Interviewer: The target is the PilT protein domain protein from the Patescibacteria group, and the binder is an 87-residue minibinder.
Target sequence: MNRAIVDTNALVGFLVRGESALDYGLQKYDQLVVPTQVIFEAVYILGKEYGVDRGELVDLIVKVLRQDRIESERVIVLNTLLKYRDNRNLSLVDCYLWGLAQEMKCDILTADKKLAKHLLK
Starting binder sequence: MSRSRRGFSERVRELAESIAKKIERKMKKGGRNPNLVVLSQFFDVKDQGFTPDELRYLVDLLRELRKNSEKRESIDRLIAYLLRLAR

Predicted complex (target, then binder):
Amino acid sequence: MNRAIVDTNALVGFLVRGESALDYGLQKYDQLVVPTQVIFEAVYILGKEYGVDRGELVDLIVKVLRQDRIESERVIVLNTLLKYRDNRNLSLVDCYLWGLAQEMKCDILTADKKLAKHLLK
Amino acid sequence: MSRSRRGFSERVRELAESIAKKIERKMKKGGRNPNLVVLSQFFDVKDQGFTPDELRYLVDLLRELRKNSEKRESIDRLIAYLLRLAR
């Protein structure tokens, strides 16, 4: 089984410009690994630099991550993205901390009162 | 059996029309990236698990619908993705 790691430029270029690096990668490799950091950077770039609506962006990225040959921290990242879509007051990082805390069954240590208010349940 | 073949053709035509409408509608207002809409439609089709021949039939219908579309480039991008899937 041969694998390649997808960088942010390849992911963003595929999503917004239809560039072929990711498609070519799927023809060449059995699995494409999309690191969590790359997914989050892509979300930031598409929201901030391309003005993509959060709901549209999350819905597409979720569809990509569910593809068989796309490898990721799927459970944590999907939960993060769905929390992010549904909670406009939370940053992506906040949603990731929530997803980690749920998976690890632990508290979040924070000085951010907004984060504490929305994530303590 | 012939009922299910007839029903399939109607369902694929309805799907093609829905796709064309979504591409037209979602791109009317500024701010949407056209490739995001195309990819969203592509993955929705891919996840339905059509055979290559079924995908080629969908492509034929999209080619007909693109003739009256102001978003021909976007429909052509979708067709390219679907033809690669149908290989």
Every structure and every binding effect discussed here is computed by a model, not measured at the bench. The first round makes two mutations in the binder's helix 2, L36N/D47E. How does the pair fare?

Designer: It is predicted to be strongly deleterious, so the starting design remains the working design. In that design, binder L36 packs against target L15, V52 and L60, while binder D47 hydrogen-bonds to target Q67. With both changed, the model finds no placement of the binder it can trust, so there are no new contacts to read. A likely factor is polarity: asparagine is a poor match for the greasy target side chains that leucine touches. The pair doesn't show how much D47E adds.

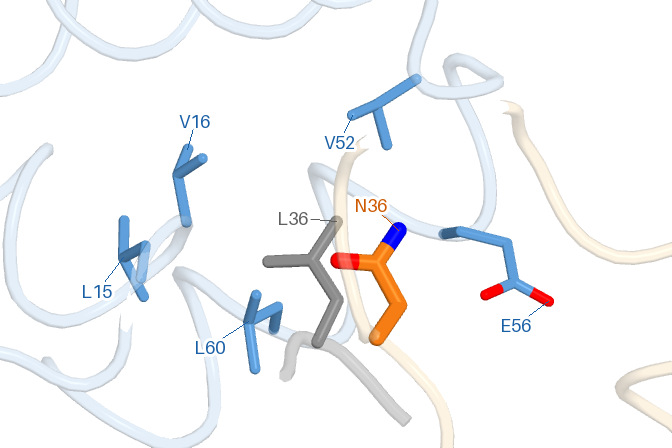
Binder L36N beside target L15, V16, V52, E56 and L60, with the old side chain in gray, the new one in orange and the target's residues in blue. In every panel, a dashed line is a polar contact in that particular model; the text goes by what most predictions agree on, which may be fewer bonds.

Interviewer: The next round keeps position 36 nonpolar but shortens it, and also changes the loop at the binder's C-terminal end: L36A/R87L. What happens?

Designer: The modelled interface deteriorates badly, and neither mutation is kept. Once again the predicted placement is too uncertain to give contacts for the new residues. Before the change, L36 fills space against target L15, V52 and L60, whereas R87 has no lasting contact with the target. Alanine is nonpolar but small, so it probably leaves much of that greasy surface uncovered. R87L can't be cleared of blame, since the two are only seen together.

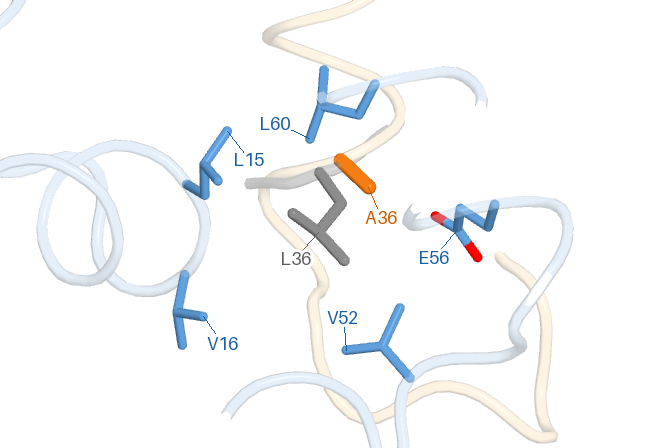
Binder L36A beside target L15, V16, V52, E56 and L60.

Interviewer: Two other helix 2 positions change in the following round, N35M/F43Q. Is that pair helpful or harmful?

Designer: Harmful, by a large predicted margin; the working design stands. In it, the side chain of binder N35 hydrogen-bonds to the backbone of target F14 and L15 and rests on V16. Binder F43 covers a wide patch: target F14, L60, K63, V64 and Q67. The model can't place the double mutant reliably. One plausible reason is that glutamine replaces a large aromatic ring with a polar chain, but N35M also removes a hydrogen-bonding side chain, and the two losses can't be told apart.

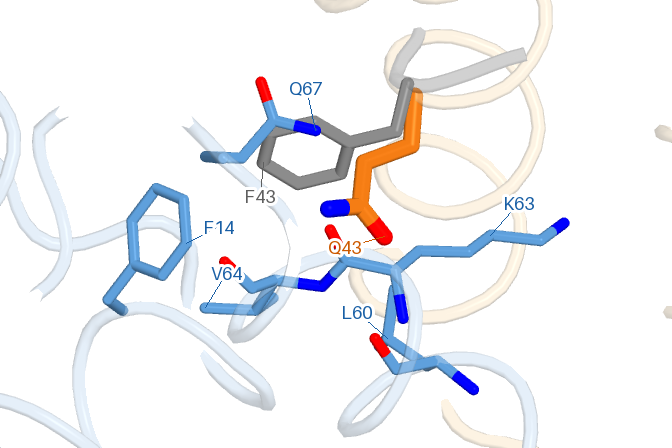
Binder F43Q, laid onto the earlier design's pose, beside target F14, L60, K63, V64 and Q67.

Interviewer: Now a charge goes in at 35 and the tyrosine on helix 4 is replaced: N35E/Y81M. Does the working design gain?

Designer: No, the pair underperforms in silico, a plain loss rather than a large one, and it is dropped. N35 has the hydrogen bonds to the target backbone just described, and binder Y81 packs against target F14. What replaces those contacts is unclear, because the predicted pose is unreliable. Losing the aromatic ring that faces F14 may contribute, though the new negative charge at 35 could matter as much.

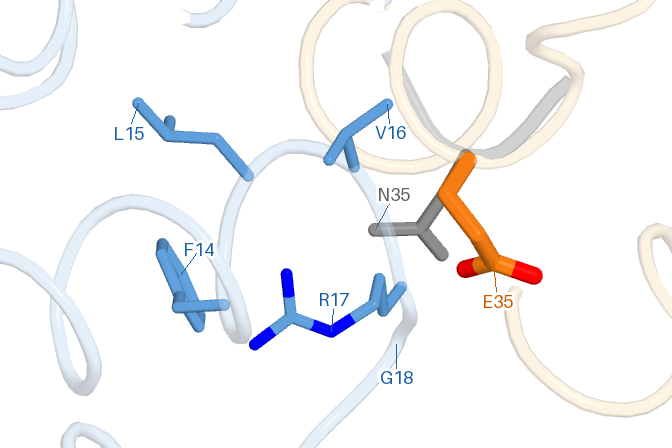
Binder N35E beside target F14, L15, V16, R17 and G18.

Interviewer: The next round enlarges one helix 2 side chain and charges another, L39F/F43R. How does it do?

Designer: It is predicted to be highly deleterious, and the working design is unchanged. Binder L39 sits against target F14, L15 and L60, and F43 spans F14, L60, K63, V64 and Q67. The mutant has no dependable predicted pose. Arginine at 43 would bring a positive charge to a patch that already contains the positively charged target K63, which may explain part of the loss. The bulkier phenylalanine at 39 remains a second suspect.

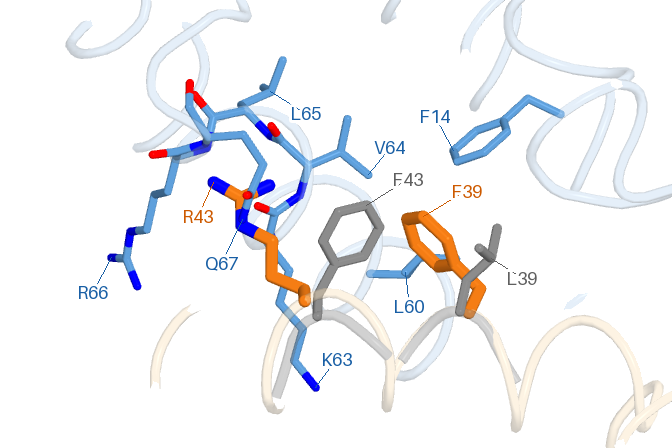
Binder F43R and L39F, laid onto the earlier design's pose, beside target F14, L60, K63, V64, L65, R66 and Q67.

Interviewer: Neighbouring positions 35 and 36 change together in the next round, N35H/L36I. What does the model make of it?

Designer: The modelled interface improves, and both mutations enter the working design. H35 packs on target V16, R17 and G18, where N35 touched only V16, although the hydrogen bonds to the F14 and L15 backbone disappear. I36 keeps L15, V52 and L60 and adds V16. Nearby, binder N33 picks up a hydrogen bond to the backbone of target Y50 and packing on V52, while binder R32 loses its salt bridge with target E56. The larger histidine ring probably helps cover more of the loop, but the gain belongs to the pair.

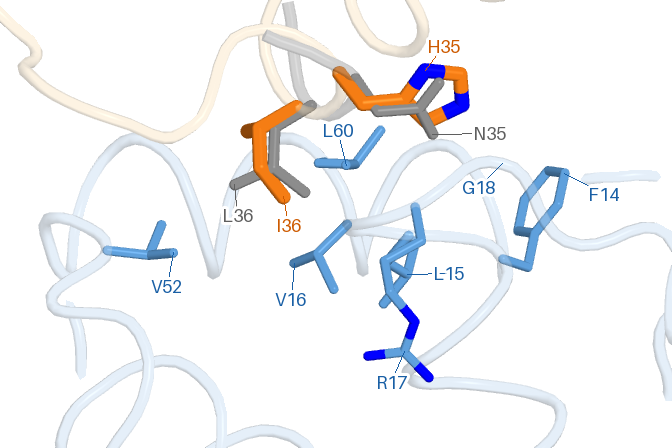
Binder N35H and L36I beside target F14, L15, V16, R17, G18, V52 and L60.

Interviewer: Position 36 changes again, this time with an arginine on helix 4: I36M/R84I. Is giving up that arginine costly?

Designer: Not on balance: the pair is predicted to be beneficial, and both mutations are carried forward. M36 holds all of I36's contacts and adds target L46 and L57. R84 gives up a salt bridge with target D23, and I84 has no lasting contact in its place. Binder R32 regains its packing and salt bridge with E56, and the backbones of binder G31 and target D53 hydrogen-bond, while N33 loses its contacts with Y50 and V52. The longer, nonpolar methionine plausibly reaches more of the greasy pocket.

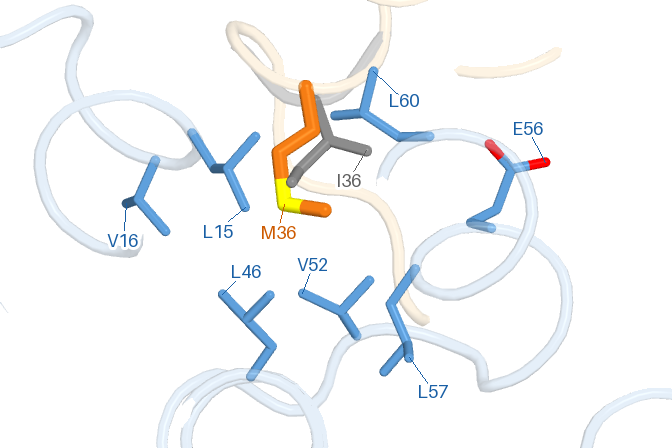
Binder I36M beside target L15, V16, L46, V52, E56, L57 and L60.

Interviewer: Arginine is tried at 43 again, now with a proline in helix 4: F43R/R77P. Does the updated background tolerate it?

Designer: No, a large predicted loss follows, and the working design keeps F43 and R77. F43 still covers target F14, L60, K63, V64 and Q67, and the side chain of binder R77 hydrogen-bonds to the backbone of target R17. With both replaced, the model can't settle the binder's position. Positive charge near K63 is again a reasonable suspicion at 43, but R77P removes a contact of its own, so the blame stays shared.

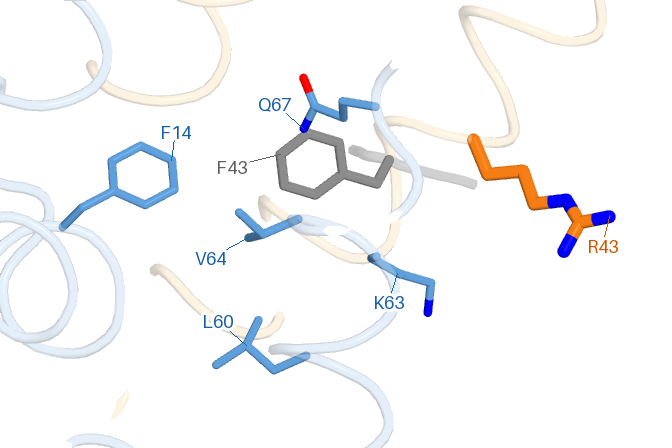
Binder F43R beside target F14, L60, K63, V64 and Q67.

Interviewer: What about H35I/L39Y, a greasy residue for the new histidine and a large ring for the leucine?

Designer: The pair is predicted to be severely harmful, and neither mutation stays. In the working design, the H35 side chain now hydrogen-bonds to the backbone of target F14, L15 and G18 as well as packing on V16, R17 and G18. L39 packs on F14, L15 and L60. The mutant's pose is too doubtful to show what survives. Isoleucine's side chain can't form hydrogen bonds, which may account for some of the damage; the added bulk at 39 may account for some too.

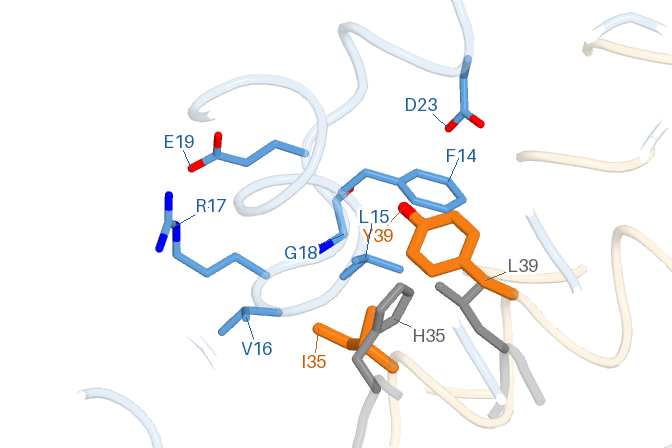
Binder H35I and L39Y beside target F14, L15, V16, R17, G18, E19 and D23.

Interviewer: The next round returns leucine to 36 and strips the side chain from 47: M36L/D47G. Better or worse?

Designer: Worse, a plain predicted loss, so M36 and D47 remain. This time the contacts are readable. L36 keeps target L15, V52 and L60 but drops V16, L46 and L57. G47 has no lasting contact, where D47 had a hydrogen bond to Q67. N33 regains its bond to the Y50 backbone, but R32 lets go of E56 and the G31–D53 backbone bond is gone. Leucine's shorter reach is a likely contributor, alongside the missing side chain at 47.

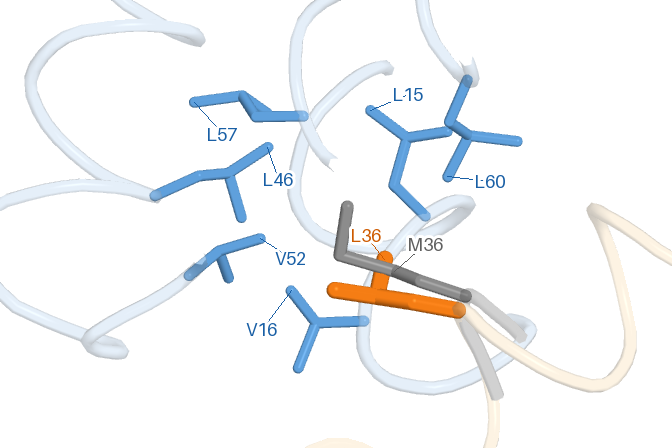
Binder M36L beside target L15, V16, L46, V52, L57 and L60.

Interviewer: Position 39 shrinks in the following round, while 46 turns greasy: L39A/K46L. What does that do?

Designer: It outperforms the working design in silico, and both mutations are adopted. A39 still packs on target F14 and L15 but no longer on L60. L46 packs on target Q67, replacing K46's hydrogen bond to the same residue. Around them, binder F42 now packs on F14, N33 hydrogen-bonds to the V16 backbone, and the M36 and L15 backbones bond to each other. There are costs: binder K26 loses a salt bridge with E56, the G31–D53 bond goes, and H35 loses its bond to the F14 backbone. The smaller alanine may make room for F42, though K46L could also deserve credit.

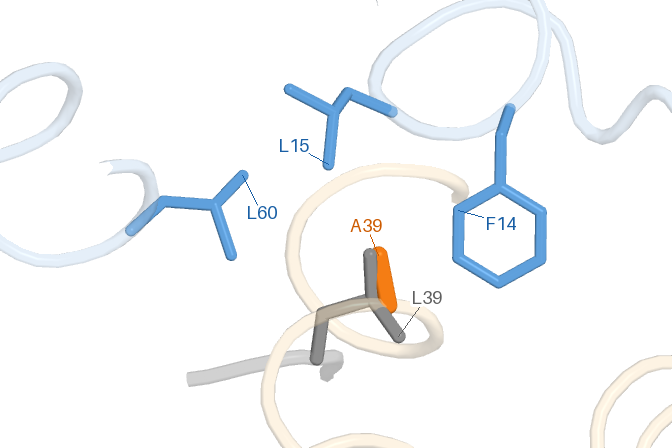
Binder L39A beside target F14, L15 and L60.

Interviewer: Next comes D47N/I84A, which removes a charge on helix 2 and trims helix 4. How does the pair score against the new working design?

Designer: It is predicted to be deleterious, and the working design holds. Oddly, N47 looks well connected: its side chain hydrogen-bonds to the backbone of target K63 and Q67, and it keeps a bond to the Q67 side chain. At 84, isoleucine's packing on target D23 and Y24 gives way to alanine's contact with Q27. F43 gains K63 and I70, but F42 loses D23, Y81 loses G18 and R87 loses Q27. Alanine's smaller size may weaken the helix 4 side, and the extra hydrogen bonds evidently don't rescue the pair.

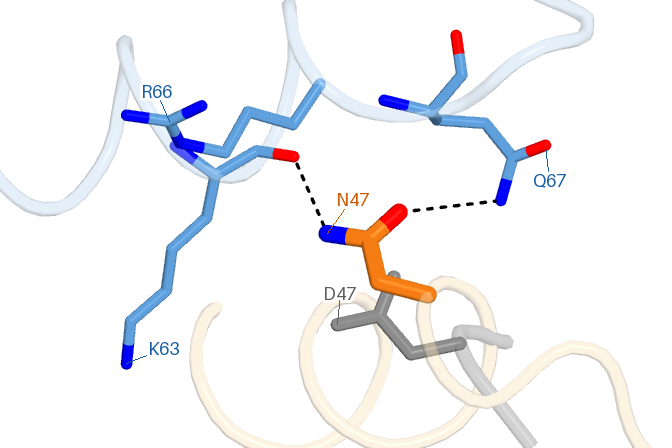
Binder D47N beside target K63, R66 and Q67.

Interviewer: Arginine comes back at 43, now with an acid at 46: F43R/L46E. Does the company of a negative charge change the result?

Designer: No, the pair is predicted to be strongly deleterious, and F43 and L46 stay. F43 now packs on target F14, L22, V64 and Q67, and L46 packs on Q67. No trustworthy pose emerges for the mutant. Replacing two nonpolar side chains with charged ones probably suits this surface badly, but the round doesn't divide the loss between them.

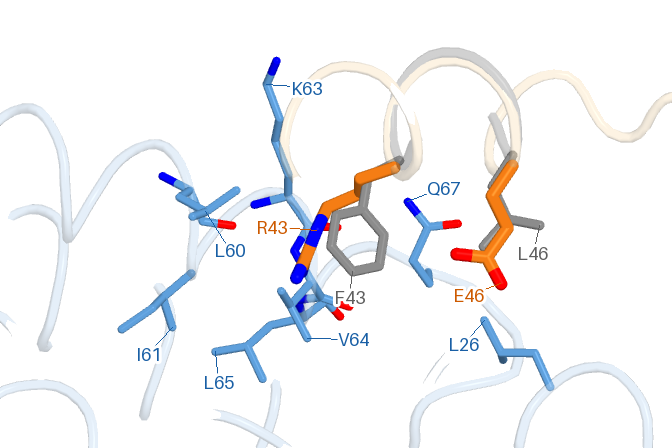
Binder F43R and L46E, laid onto the earlier design's pose, beside target L26, L60, I61, K63, V64, L65 and Q67.

Interviewer: A different ring is tested at 35, with a short polar residue at 47: H35Y/D47S. Does either matter?

Designer: Together they are predicted to be neutral, so the working design is left as it is. Y35 packs on the same three target residues as H35: V16, R17 and G18. S47 still bonds to Q67, but through its backbone instead of its side chain. F43 adds packing on L15 and a backbone hydrogen bond to Q67. Tyrosine preserves an aromatic ring at 35, which may be why the swap is harmless.

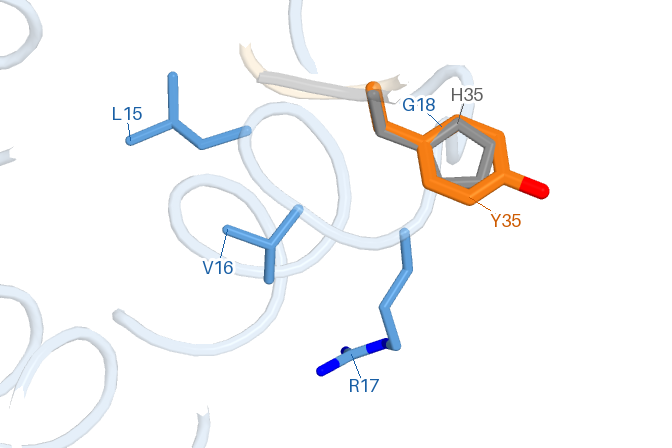
Binder H35Y beside target L15, V16, R17 and G18.

Interviewer: Then Y81F/R87Q takes a hydroxyl from helix 4 and a charge from the end loop. Is either missed?

Designer: Apparently not: the pair performs about the same in silico, and neither mutation is carried forward. Y81 packs on target F14, G18 and D23, and its side chain hydrogen-bonds to the G18 backbone. F81 loses that bond but keeps all three packing contacts and adds E19. Q87 stays packed on Q27, as R87 was, and adds a hydrogen bond from its own backbone. Keeping the aromatic ring at 81 may matter more than keeping the hydroxyl.

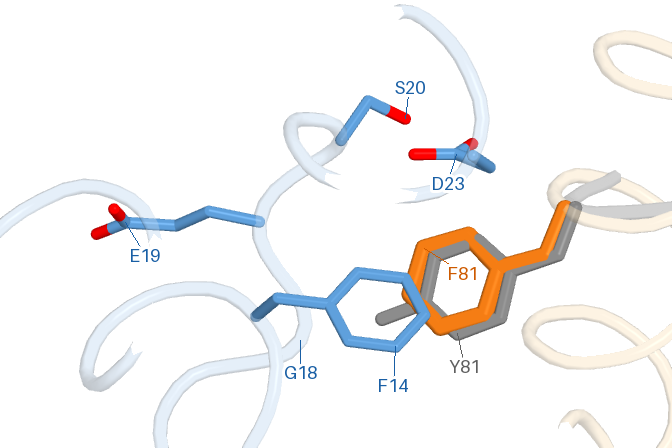
Binder Y81F beside target F14, G18, E19, S20 and D23.

Interviewer: Position 36 loses its side chain entirely in the next round, and a helix 4 leucine changes too: M36G/L85M. What follows?

Designer: A large predicted loss, with M36 and L85 retained. M36 packs on target V16, V52 and L60 and shares a backbone hydrogen bond with L15; G36 keeps no lasting contact. L85's packing on L26 also vanishes in the methionine version. The whole binder shifts on the target, R32 separates from E56, and N33 loses the V16 backbone. Glycine has no side chain to fill the greasy pocket, a likely part of the problem, although L85M may contribute.

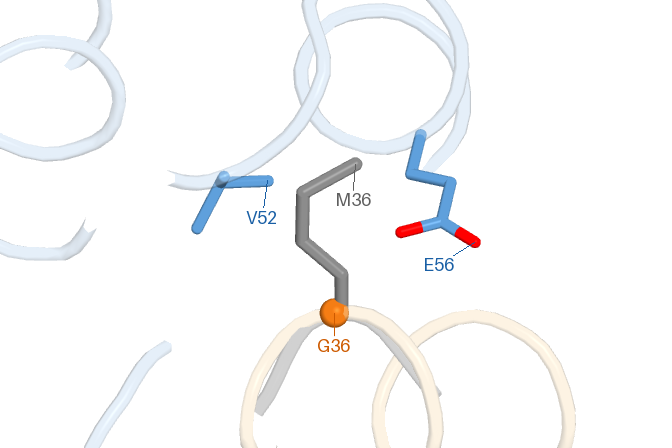
Binder M36G beside target V52 and E56, with the old binder laid onto the new pose.

Interviewer: Now a larger ring at 42 and a small greasy residue at 77: F42W/R77V. Does the extra ring area help?

Designer: The pair is predicted to be highly harmful, and the working design is unchanged. W42 touches the same target residues as F42, namely F14, D23 and L26. V77 loses R77's packing on G18, and Y81 loses G18 as well. Meanwhile F43 gains L15 and K63, and I84 gains Q27. These contacts don't explain so large a drop, so its cause is best left open.

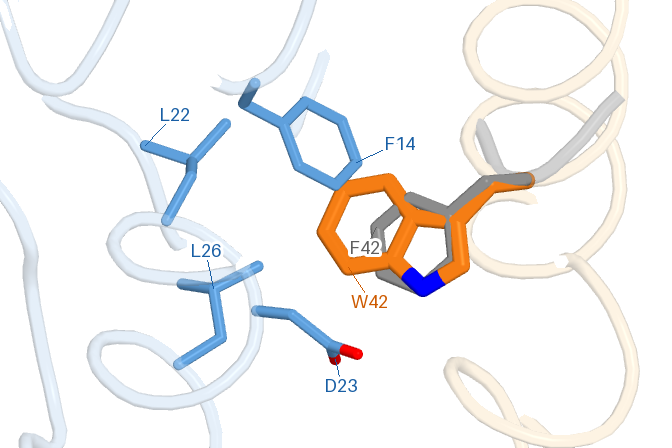
Binder F42W beside target F14, L22, D23 and L26.

Interviewer: Next, F42M/Y81E removes two rings and adds an acid. How does the model rate it?

Designer: It underperforms the working design, a plain predicted loss, and is set aside. M42 keeps target F14 but loses D23 and L26. E81 still packs on F14 and D23 but no longer touches G18. D47 gains a salt bridge with target R66, F43 gains K63 and L85 gains D23, without making up the difference. E81 places a negative charge close to the negative D23, a probable source of strain, while the thinner contacts at 42 may add to it.

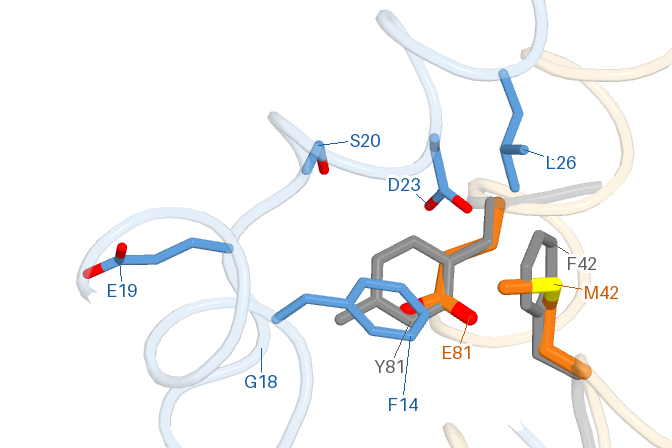
Binder Y81E and F42M beside target F14, G18, E19, S20, D23 and L26.

Interviewer: Which design stands as the overall best, then?

Designer: The one completed by L39A/K46L. Relative to the start it carries N35H/L36M/L39A/K46L/R84I, and it is predicted to be far better than the starting design.
Final binder sequence: MSRSRRGFSERVRELAESIAKKIERKMKKGGRNPHMVVASQFFDVLDQGFTPDELRYLVDLLRELRKNSEKRESIDRLIAYLLILAR

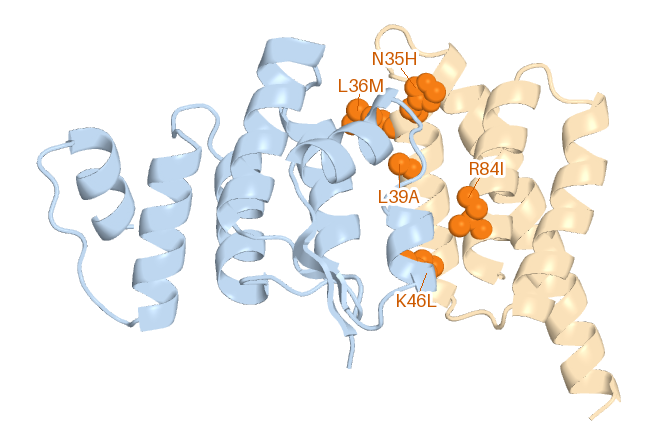
The whole final complex, with the target in pale blue, the binder in pale orange and the side chains that differ from the start as orange spheres.

Interviewer: What does this target want from a binder?

Designer: The predictions favor a mostly nonpolar helix 2 with polar contacts around it. Position 36 needs a long, greasy side chain for target L15, V16, V52 and L60: methionine is favored, while the pairs containing asparagine, alanine, glycine or a return to leucine all lose. Position 43 favors phenylalanine; glutamine and, repeatedly, arginine appear only in heavily losing pairs. Position 39 seems to prefer something small, since alanine arrives with a gain and phenylalanine and tyrosine with large losses.

At 35, a ring that packs on V16, R17 and G18 looks suitable, histidine or tyrosine, whereas glutamate, methionine and isoleucine sit in losing pairs. At 81, an aromatic ring against F14 is the safer choice, and an acid facing D23 is best avoided. Phenylalanine at 42 is worth keeping, though tryptophan's poor showing is unexplained and confounded with R77V.

Around this core, binder R32 pairs with target E56, D44 and S40 engage K63, and N33 holds the V16 backbone. Those four are never mutated, so their importance is inferred from contacts alone. D47 bonds to Q67; serine is harmless there in its pair, but glutamate, glycine and asparagine all come with losses. Leucine at 46 and isoleucine at 84 arrive in improving pairs, so their separate worth is unproven. The broad advice is to fill the greasy surface, match charges at its edge, and test paired mutations singly before trusting either one.